User: The target is an OmpA-like domain-containing protein from Alteromonas mediterranea.

Target sequence: MREQFLLDVKFAHDKATITSEYLPQAKQLTDILRQDEELSITIEGHTSLIGSEAYNLDLSQRRANAVRELLITRYGINPSRITAVGYGEQQPIAHDGTPEAQKVNRRVVALIYYYPKK

Starting nanobody, numbered sequentially: QVQLVESGGGLVQPGGSLRLSCAASGFTFPIHVMAWFRQAPGKEREGVSWLLVRINIRTYVDSVKDRFTISRHNANNTVYLQMNMLKPEDTAIYYCAATTESQIGLFSEDYYYWGQGTQVTVSS

The two are predicted to dock like this:
Amino acid sequence: MREQFLLDVKFAHDKATITSEYLPQAKQLTDILRQDEELSITIEGHTSLIGSEAYNLDLSQRRANAVRELLITRYGINPSRITAVGYGEQQPIAHDGTPEAQKVNRRVVALIYYYPKK
Amino acid sequence: QVQLVESGGGLVQPGGSLRLSCAASGFTFPIHVMAWFRQAPGKEREGVSWLLVRINIRTYVDSVKDRFTISRHNANNTVYLQMNMLKPEDTAIYYCAATTESQIGLFSEDYYYWGQGTQVTVSS
């Protein structure tokens, strides 16, 4: 049965480009993927509630795609092992309207899938 | 009662080695990740090494890669951190942490179970 591992990768608001400060996290994810070729990942993009739903869906997809492309082009991970999905504002984890809640909802996460071994 | 107990800290000269141990007991749910964090004076607690227990995969913060090795003795549920080529910047309190959550993070906020910490001092 497949299980998941959360990696919190952060983007600047309204940008899909991964800054150099997040490259260490991408490298750690790559190191994990290289240790077991049966591992696969889904990169999930999420936004705050600020902006239209259509805009946020597109932005979150572009953020997830940017992480996927980084892993493929810079680190050589097989594209078939990585899925990128944007959820826009549809999966909030904080529901109050404070700036702190909006920061928590703006996230890119990696879910690692594996088969349990003895 | 759930318990994580660290040992093996101490004073060592630059270039030296130490091995930290973390003994886990009292868990009624499977441990998904065992990790080492450290906190230097005046700094935030940072992750050092992670063992993804279910798949026996290890990862490290870049500054300790090739110098530190995390390992586990399956029979006694003990995790080790072998620290080689120690530098003054490795001086910190080292904490063992664990999570039983199926969603696993790399940051201290993602861990519920913590040991008391063990001091590592690298000084000539």
């Amino acid at each position: 049965m497949r299980e998941q591992f959360l990696l919190d990768v952060k983007f600047a608001h309204d940008k899909a480009t991964i800054t150099s400060e997040y490259l260490p996290q991408a490298k750690q994810l790559t190191d994990i993927l290289r240790q077991d070729e049966e591992l696969s990942i889904t990169i999930e993009g999420h936004t705050s509630l600020i902006g239209s739903e259509a805009y946020n869906l597109d932005l979150s997809q572009r953020r997830a795609n940017a992480v996927r492309e980084l892993l493929i082009t810079r680190y050589g991970i097989n594209p078939s092992r990585i899925t990128a999905v944007g959820y826009g504002e549809q999966q909030p984890i904080a529901h109050d309207g404070t700036p702190e809640a909006q920061k928590v909802n703006r996230r890119v996460v990696a879910l690692i899938y594996y088969y349990p071994k003895k | 009662q759930v318990q994580l107990v660290e040992s093996g800290g101490g004073l060592v000269q630059p270039g030296g080695s130490l091995r930290l141990s973390c003994a886990a007991s009292g868990f009624t749910f499977p441990i998904h990740v065992m990790a080492w964090f450290r906190q230097a004076p005046g700094k935030e607690r940072e992750g050092v090494s992670w063992l993804l227990v279910r798949i026996n995969i290890r990862t490290y913060v870049d500054s300790v890669k090739d110098r530190f090795t995390i390992s586990r003795h399956n029979a006694n549920n003990t995790v080790y951190l072998q620290m080689n080529m120690l530098k003054p910047e490795d001086t910190a309190i080292y904490y063992c942490a664990a999570t039983t959550e199926s969603q696993i993070g790399l940051f201290s906020e993602d861990y519920y179970y913590w040991g008391q910490g063990t001091q590592v001092t690298v000084s000539s």

All structures and binding outcomes here are computed predictions, and none has been measured.

Identify the impact of p.Leu52Ile + p.Ile55Val on binding strength.

Expert: Predicted binding strength falls sharply. In the starting CDR2, Leu52 has no steady contact and Ile55 rests against target Tyr114. Valine may be too short to reach that ring, but the mutant has no reliable pose to show it.

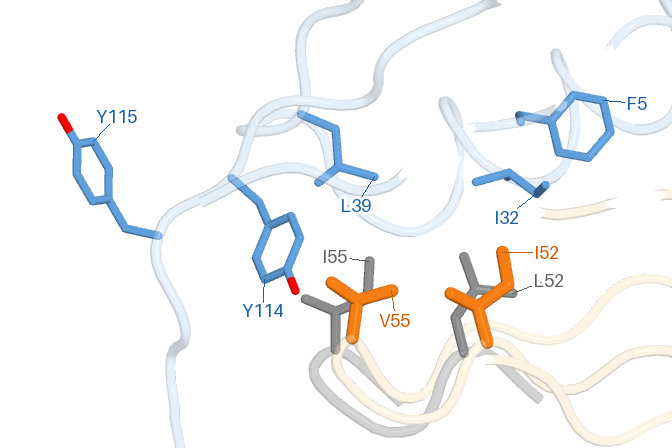
p.Leu52Ile + p.Ile55Val near target Phe5, Ile32 and Tyr114, with old side chains gray, new ones orange and target residues blue. Throughout, dashed lines are the polar contacts of just the one model drawn; the text counts only contacts that most of the models share.

User: Does p.Gln103Leu + p.Glu109Arg improve recognition of the target?

Expert: Yes, predicted recognition improves, and both CDR3 replacements are carried forward. Leu103 lies against target Gln4, as the glutamine did. Glu109 had no steady partner, whereas Arg109 forms a salt bridge with target Asp8. That charge pairing is a plausible reason, though neither replacement is tested alone.

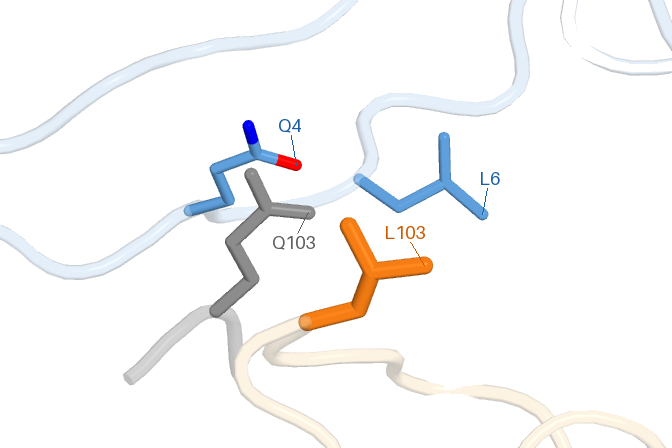
p.Gln103Leu beside target Gln4 and Leu6.

User: What does p.Thr59Asn + p.Ile104Val do to the interaction?

Expert: It loosens the modelled interaction relative to the best design so far. In CDR2, Thr59 hydrogen-bonds to target Gln28, which Asn59 only grazes. In CDR3, Ile104 makes backbone hydrogen bonds with target Gln4 and Leu6, pairing with that strand. The smaller Val104 still touches target Phe5 but loses the Leu6 bond.

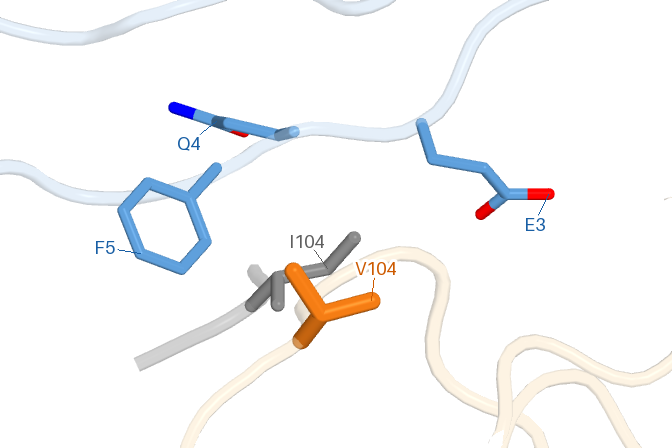
p.Ile104Val beside target Glu3, Gln4 and Phe5.

User: How does p.Thr59Arg + p.Leu106Arg affect binding strength?

Expert: Computed binding strength drops steeply, and no credible pose emerges. Thr59 bonded to target Gln28, while Leu106 in CDR3 nestled among target Phe5, Gln25 and Gln28. Long, charged arginines probably fit these close quarters poorly.

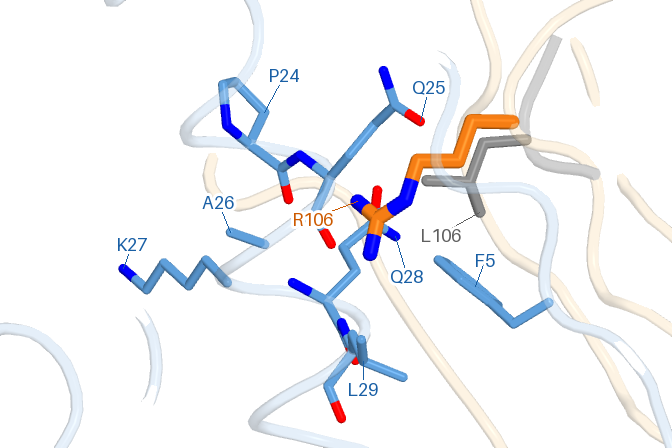
p.Leu106Arg laid onto the earlier design's pose, near target Phe5, Gln25 and Gln28.

User: Is recognition better with p.Arg58Phe + p.Thr59Asn?

Expert: No, predicted recognition worsens. Phe58 keeps the arginine's hydrogen bond to target Gln35, which uses the binder's backbone. Asn59 bonds to target Gln28, now through that residue's backbone. Both mutants carrying Asn59 fare worse, suggesting that threonine suits this helix better, although each has a second replacement.

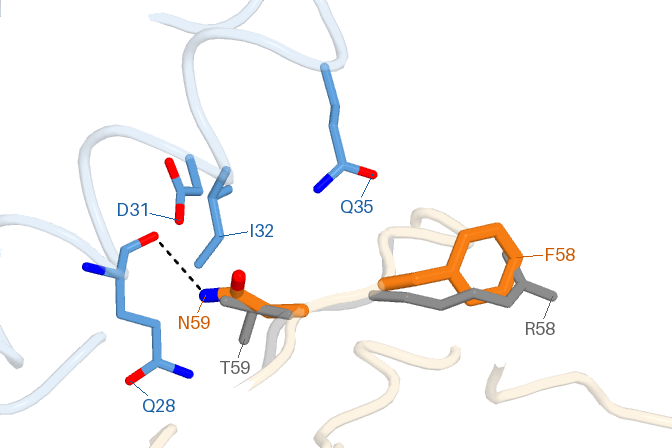
p.Arg58Phe + p.Thr59Asn near target Gln28, Ile32 and Gln35.

User: Say what p.Leu52His + p.Leu103Tyr does to the interaction.

Expert: It is predicted to loosen it. His52 touches target Ile32, as Leu52 does in the best design so far, but is a more polar partner for that greasy side chain. Tyr103 leans on target Leu6 instead of Gln4, and binder Ile104 loses its backbone bond to Leu6, hinting at disturbed strand pairing.

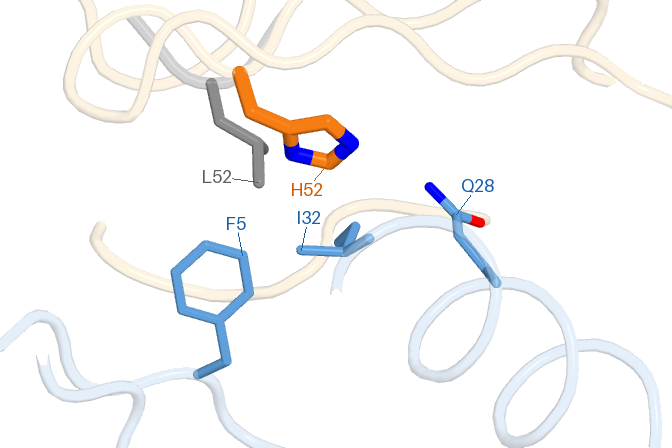
p.Leu52His near target Phe5, Gln28 and Ile32.

User: What is the impact of p.Ile55Met + p.Ile104Trp on binding strength?

Expert: Predicted binding strength increases, and both replacements stay. Ile55 reached only target Tyr114, while the longer, flexible Met55 also meets Glu3 and Ile112. Trp104 preserves both backbone bonds and spans from target Phe5 to the helix residue Ile32. The wider hydrophobic coverage seems to outweigh binder Ile57 losing touch with target Gln35.

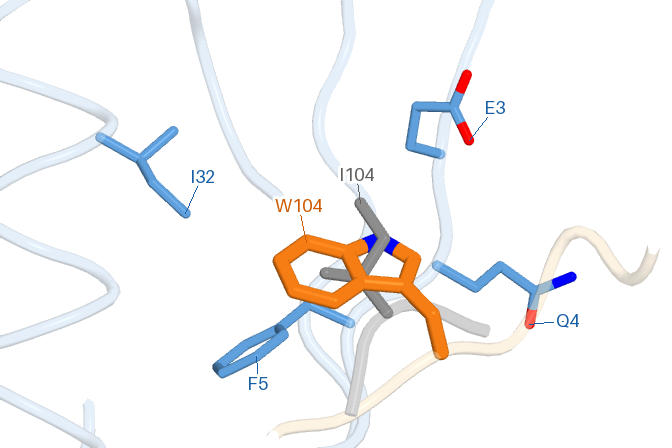
p.Ile104Trp among target Glu3, Gln4, Phe5 and Ile32.

User: Does p.Trp104Leu + p.Arg109Glu confer improved recognition?

Expert: No, modelled recognition declines. Leu104 keeps its contact with target Phe5 but loses Ile32 and the backbone bond to Gln4. Glu109 gives up the salt bridge to target Asp8, whose negative charge it shares. A few new CDR2 contacts apparently do not compensate.

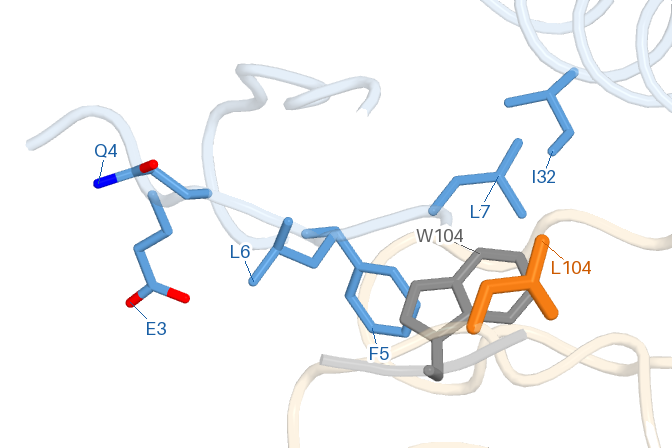
p.Trp104Leu near target Gln4, Phe5, Leu6 and Ile32.

User: What happens to the interaction with p.Met55Glu + p.Trp104Tyr?

Expert: The computed interaction loosens greatly, leaving no trustworthy pose. Met55 lay against target Glu3, Ile112 and Tyr114, so glutamate would bring a negative charge to another acid and a hydrophobic patch. Tyrosine may also replace Trp104's larger ring poorly, but the effects cannot be separated.

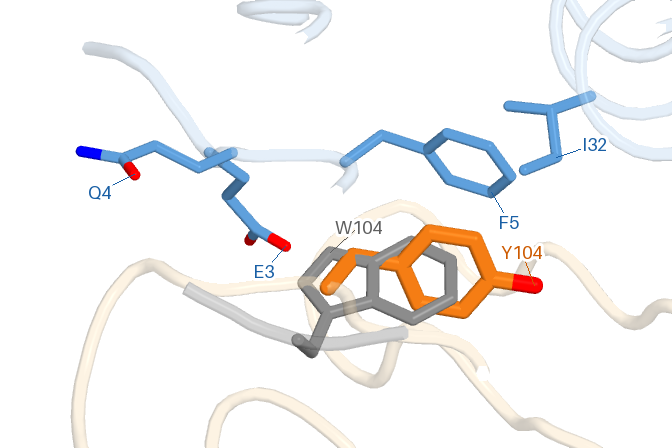
p.Trp104Tyr near target Glu3, Phe5 and Ile32.

User: Identify the effect of p.His32Tyr + p.Trp104Val on binding strength.

Expert: Expected binding strength decreases. His32 in CDR1 hydrogen-bonds to target Glu3, which Tyr32 merely brushes. Val104 retains both backbone bonds but falls short of target Ile32, so intact strand pairing does not seem sufficient by itself.

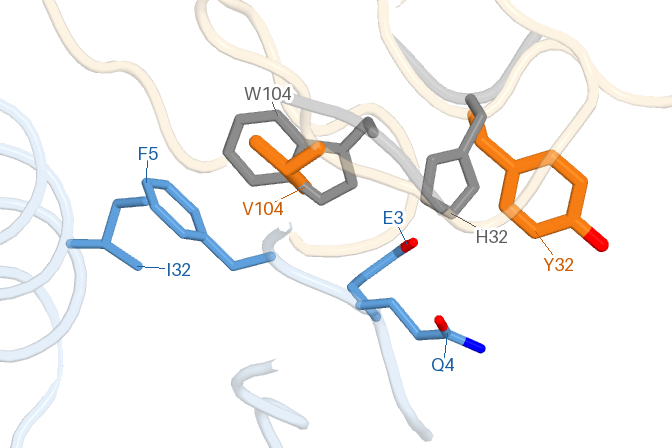
p.His32Tyr + p.Trp104Val near target Glu3, Phe5 and Ile32.

User: Does p.Gly105Ala + p.Leu106Tyr improve recognition?

Expert: No, predicted recognition is far worse. Gly105 skims target Phe5 and Leu6, while Ala105 makes no steady contact. Tyr106 trades the leucine's contact with target Phe5 for Pro24. Hydrogen bonds from binder His32 to target Glu3 and binder Tyr60 to target Gln28 also vanish, so the added bulk may shift the binder.

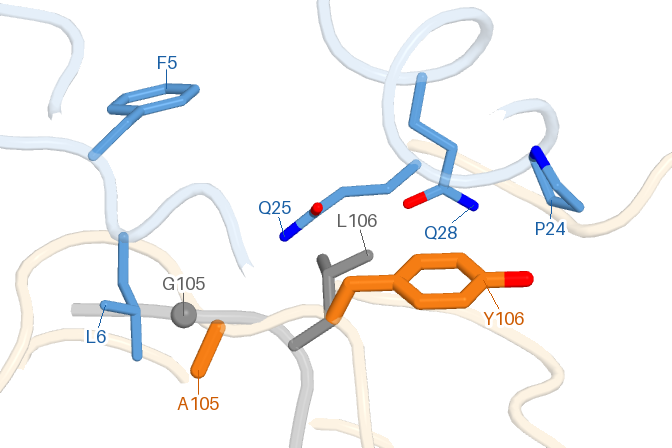
p.Gly105Ala + p.Leu106Tyr near target Phe5, Pro24, Gln25 and Gln28.

User: What does p.Arg54Gly + p.Ile57Asn do to the interaction?

Expert: It loosens the predicted interaction severely, and no dependable pose remains. In CDR2, Arg54 lay against target Tyr114 and hydrogen-bonded to it, and Ile57 covered target Ile32. Glycine removes one side chain and asparagine makes the other polar, so either loss could matter.

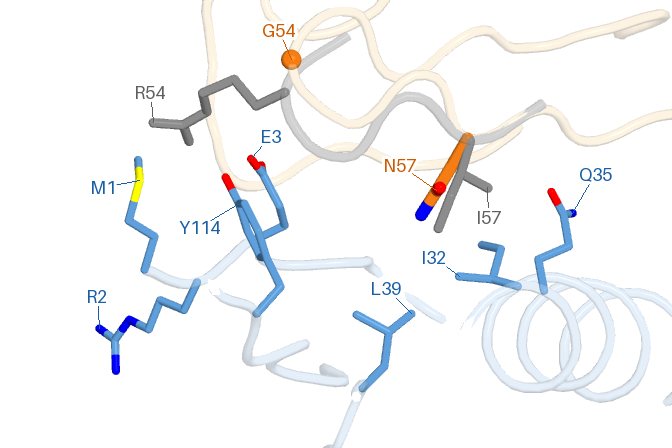
p.Arg54Gly + p.Ile57Asn laid onto the earlier design's pose, near target Glu3, Ile32 and Tyr114.

User: How does binding strength respond to p.Met55Trp + p.Phe107Arg?

Expert: Modelled binding strength decreases. Trp55 keeps the methionine's partners and adds target Arg2, Leu39 and Tyr113. In CDR3, Arg107 forms a salt bridge with target Asp8 but loses the phenylalanine's contact with target Gln25. Binder Leu52 and Trp104 both leave target Ile32, which may cost more than the new contacts provide.

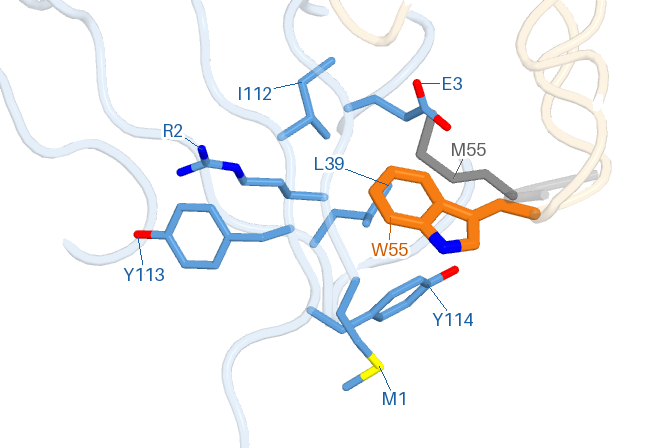
p.Met55Trp near target Arg2, Glu3, Leu39, Ile112 and Tyr114.

User: Is the target better recognized with p.Leu52Phe + p.Leu106Ile?

Expert: Yes, computed recognition improves, and this becomes the best design so far. Both positions keep their partners: target Ile32 for Phe52, and target Phe5, Gln25 and Gln28 for Ile106. Binder Met55 gains target Ile32 as Trp104 loses it, and binder Lys65 loses its salt bridge to target Asp31. A snugger hydrophobic fit is possible, but the contacts do not clearly explain the gain.

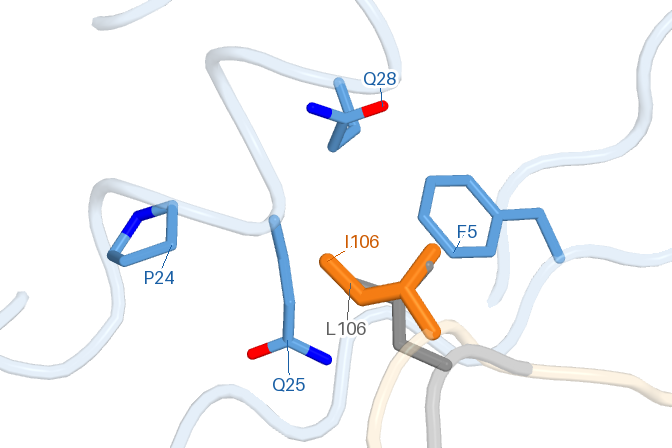
p.Leu106Ile among target Phe5, Pro24, Gln25 and Gln28.

User: Say what p.Phe107Asn + p.Asp110Asn does to the interaction.

Expert: Nothing notable; the predicted interaction holds, and neither replacement is kept. Asn107 exchanges the phenylalanine's contact with target Gln25 for a hydrogen bond to target Asp8, perhaps an even trade. Binder position 110 stays at the fringe, near target Leu6, with either residue.

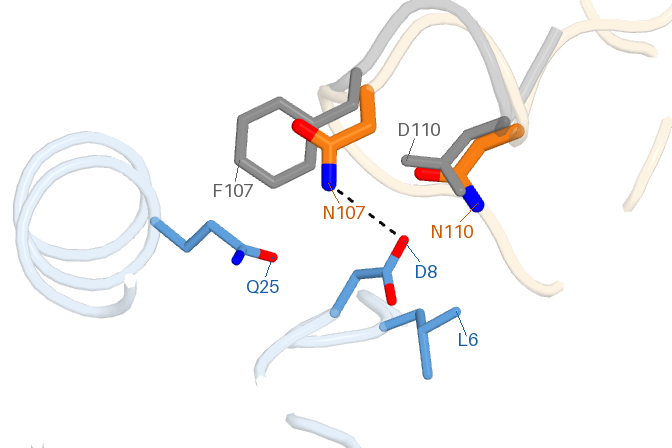
p.Phe107Asn + p.Asp110Asn near target Leu6, Asp8 and Gln25.

User: Identify the impact of p.Met55Ile + p.Leu103Pro on binding strength.

Expert: Predicted binding strength decreases. Ile55 keeps only target Tyr114, losing the methionine's reach to Glu3, Ile32 and Ile112. Pro103 still touches target Gln4 and Leu6 but loses the leucine's contact with target Val109. Both side chains cover less surface, which probably accounts for the decline.

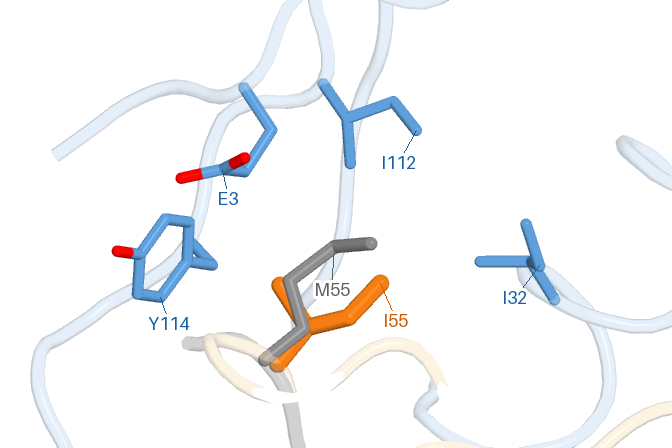
p.Met55Ile near target Glu3, Ile32, Ile112 and Tyr114.

User: Which design is best overall, and what does this target want from a binder?

Expert: The best carries p.Leu52Phe + p.Ile55Met + p.Gln103Leu + p.Ile104Trp + p.Leu106Ile + p.Glu109Arg. It is predicted to bind far better than the starting nanobody, with moderate confidence in the modelled interface.

Its sequence is: QVQLVESGGGLVQPGGSLRLSCAASGFTFPIHVMAWFRQAPGKEREGVSWLFVRMNIRTYVDSVKDRFTISRHNANNTVYLQMNMLKPEDTAIYYCAATTESLWGIFSRDYYYWGQGTQVTVSS

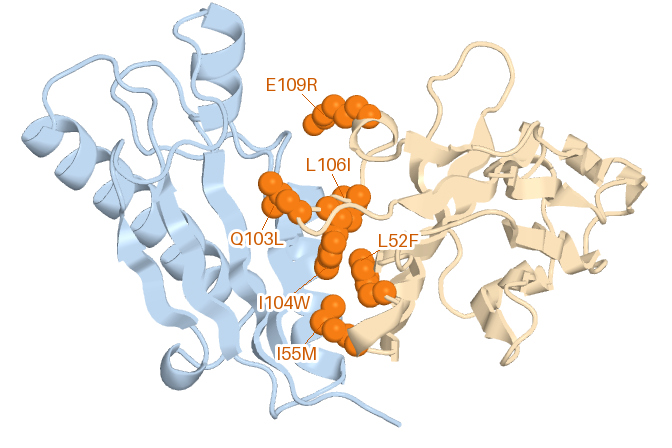
The final complex, with the target pale blue, the binder pale orange and side chains that differ from the start as orange spheres.

The predictions favor hydrophobic coverage of the target's strands and the neighboring helix, though replacements come in pairs, so individual credit remains an inference. In CDR3, they favor Leu103 along target Gln4 and Leu6, a large Trp104 over target Phe5 with its backbone paired to that strand, and an aliphatic Ile106 between target Phe5 and Gln28. In CDR2, they favor Phe52 and Ile57 against target Ile32, and a long, flexible Met55 reaching target Ile112 and Tyr114.

Around this core, the favored polar partners are binder Arg109 for target Asp8, binder His32 and Arg54 for target Glu3, and binder Thr59 for target Gln28. Binder positions 107 and 110 appear to tolerate asparagine.

The predictions argue against smaller side chains at binder position 104, shorter, acidic or very bulky ones at 55, arginine or tyrosine at 106, asparagine or arginine at 59, and stripping away Arg54 and Ile57 together. Extra contacts appear to offer little when they displace the packing on target Phe5 or Ile32.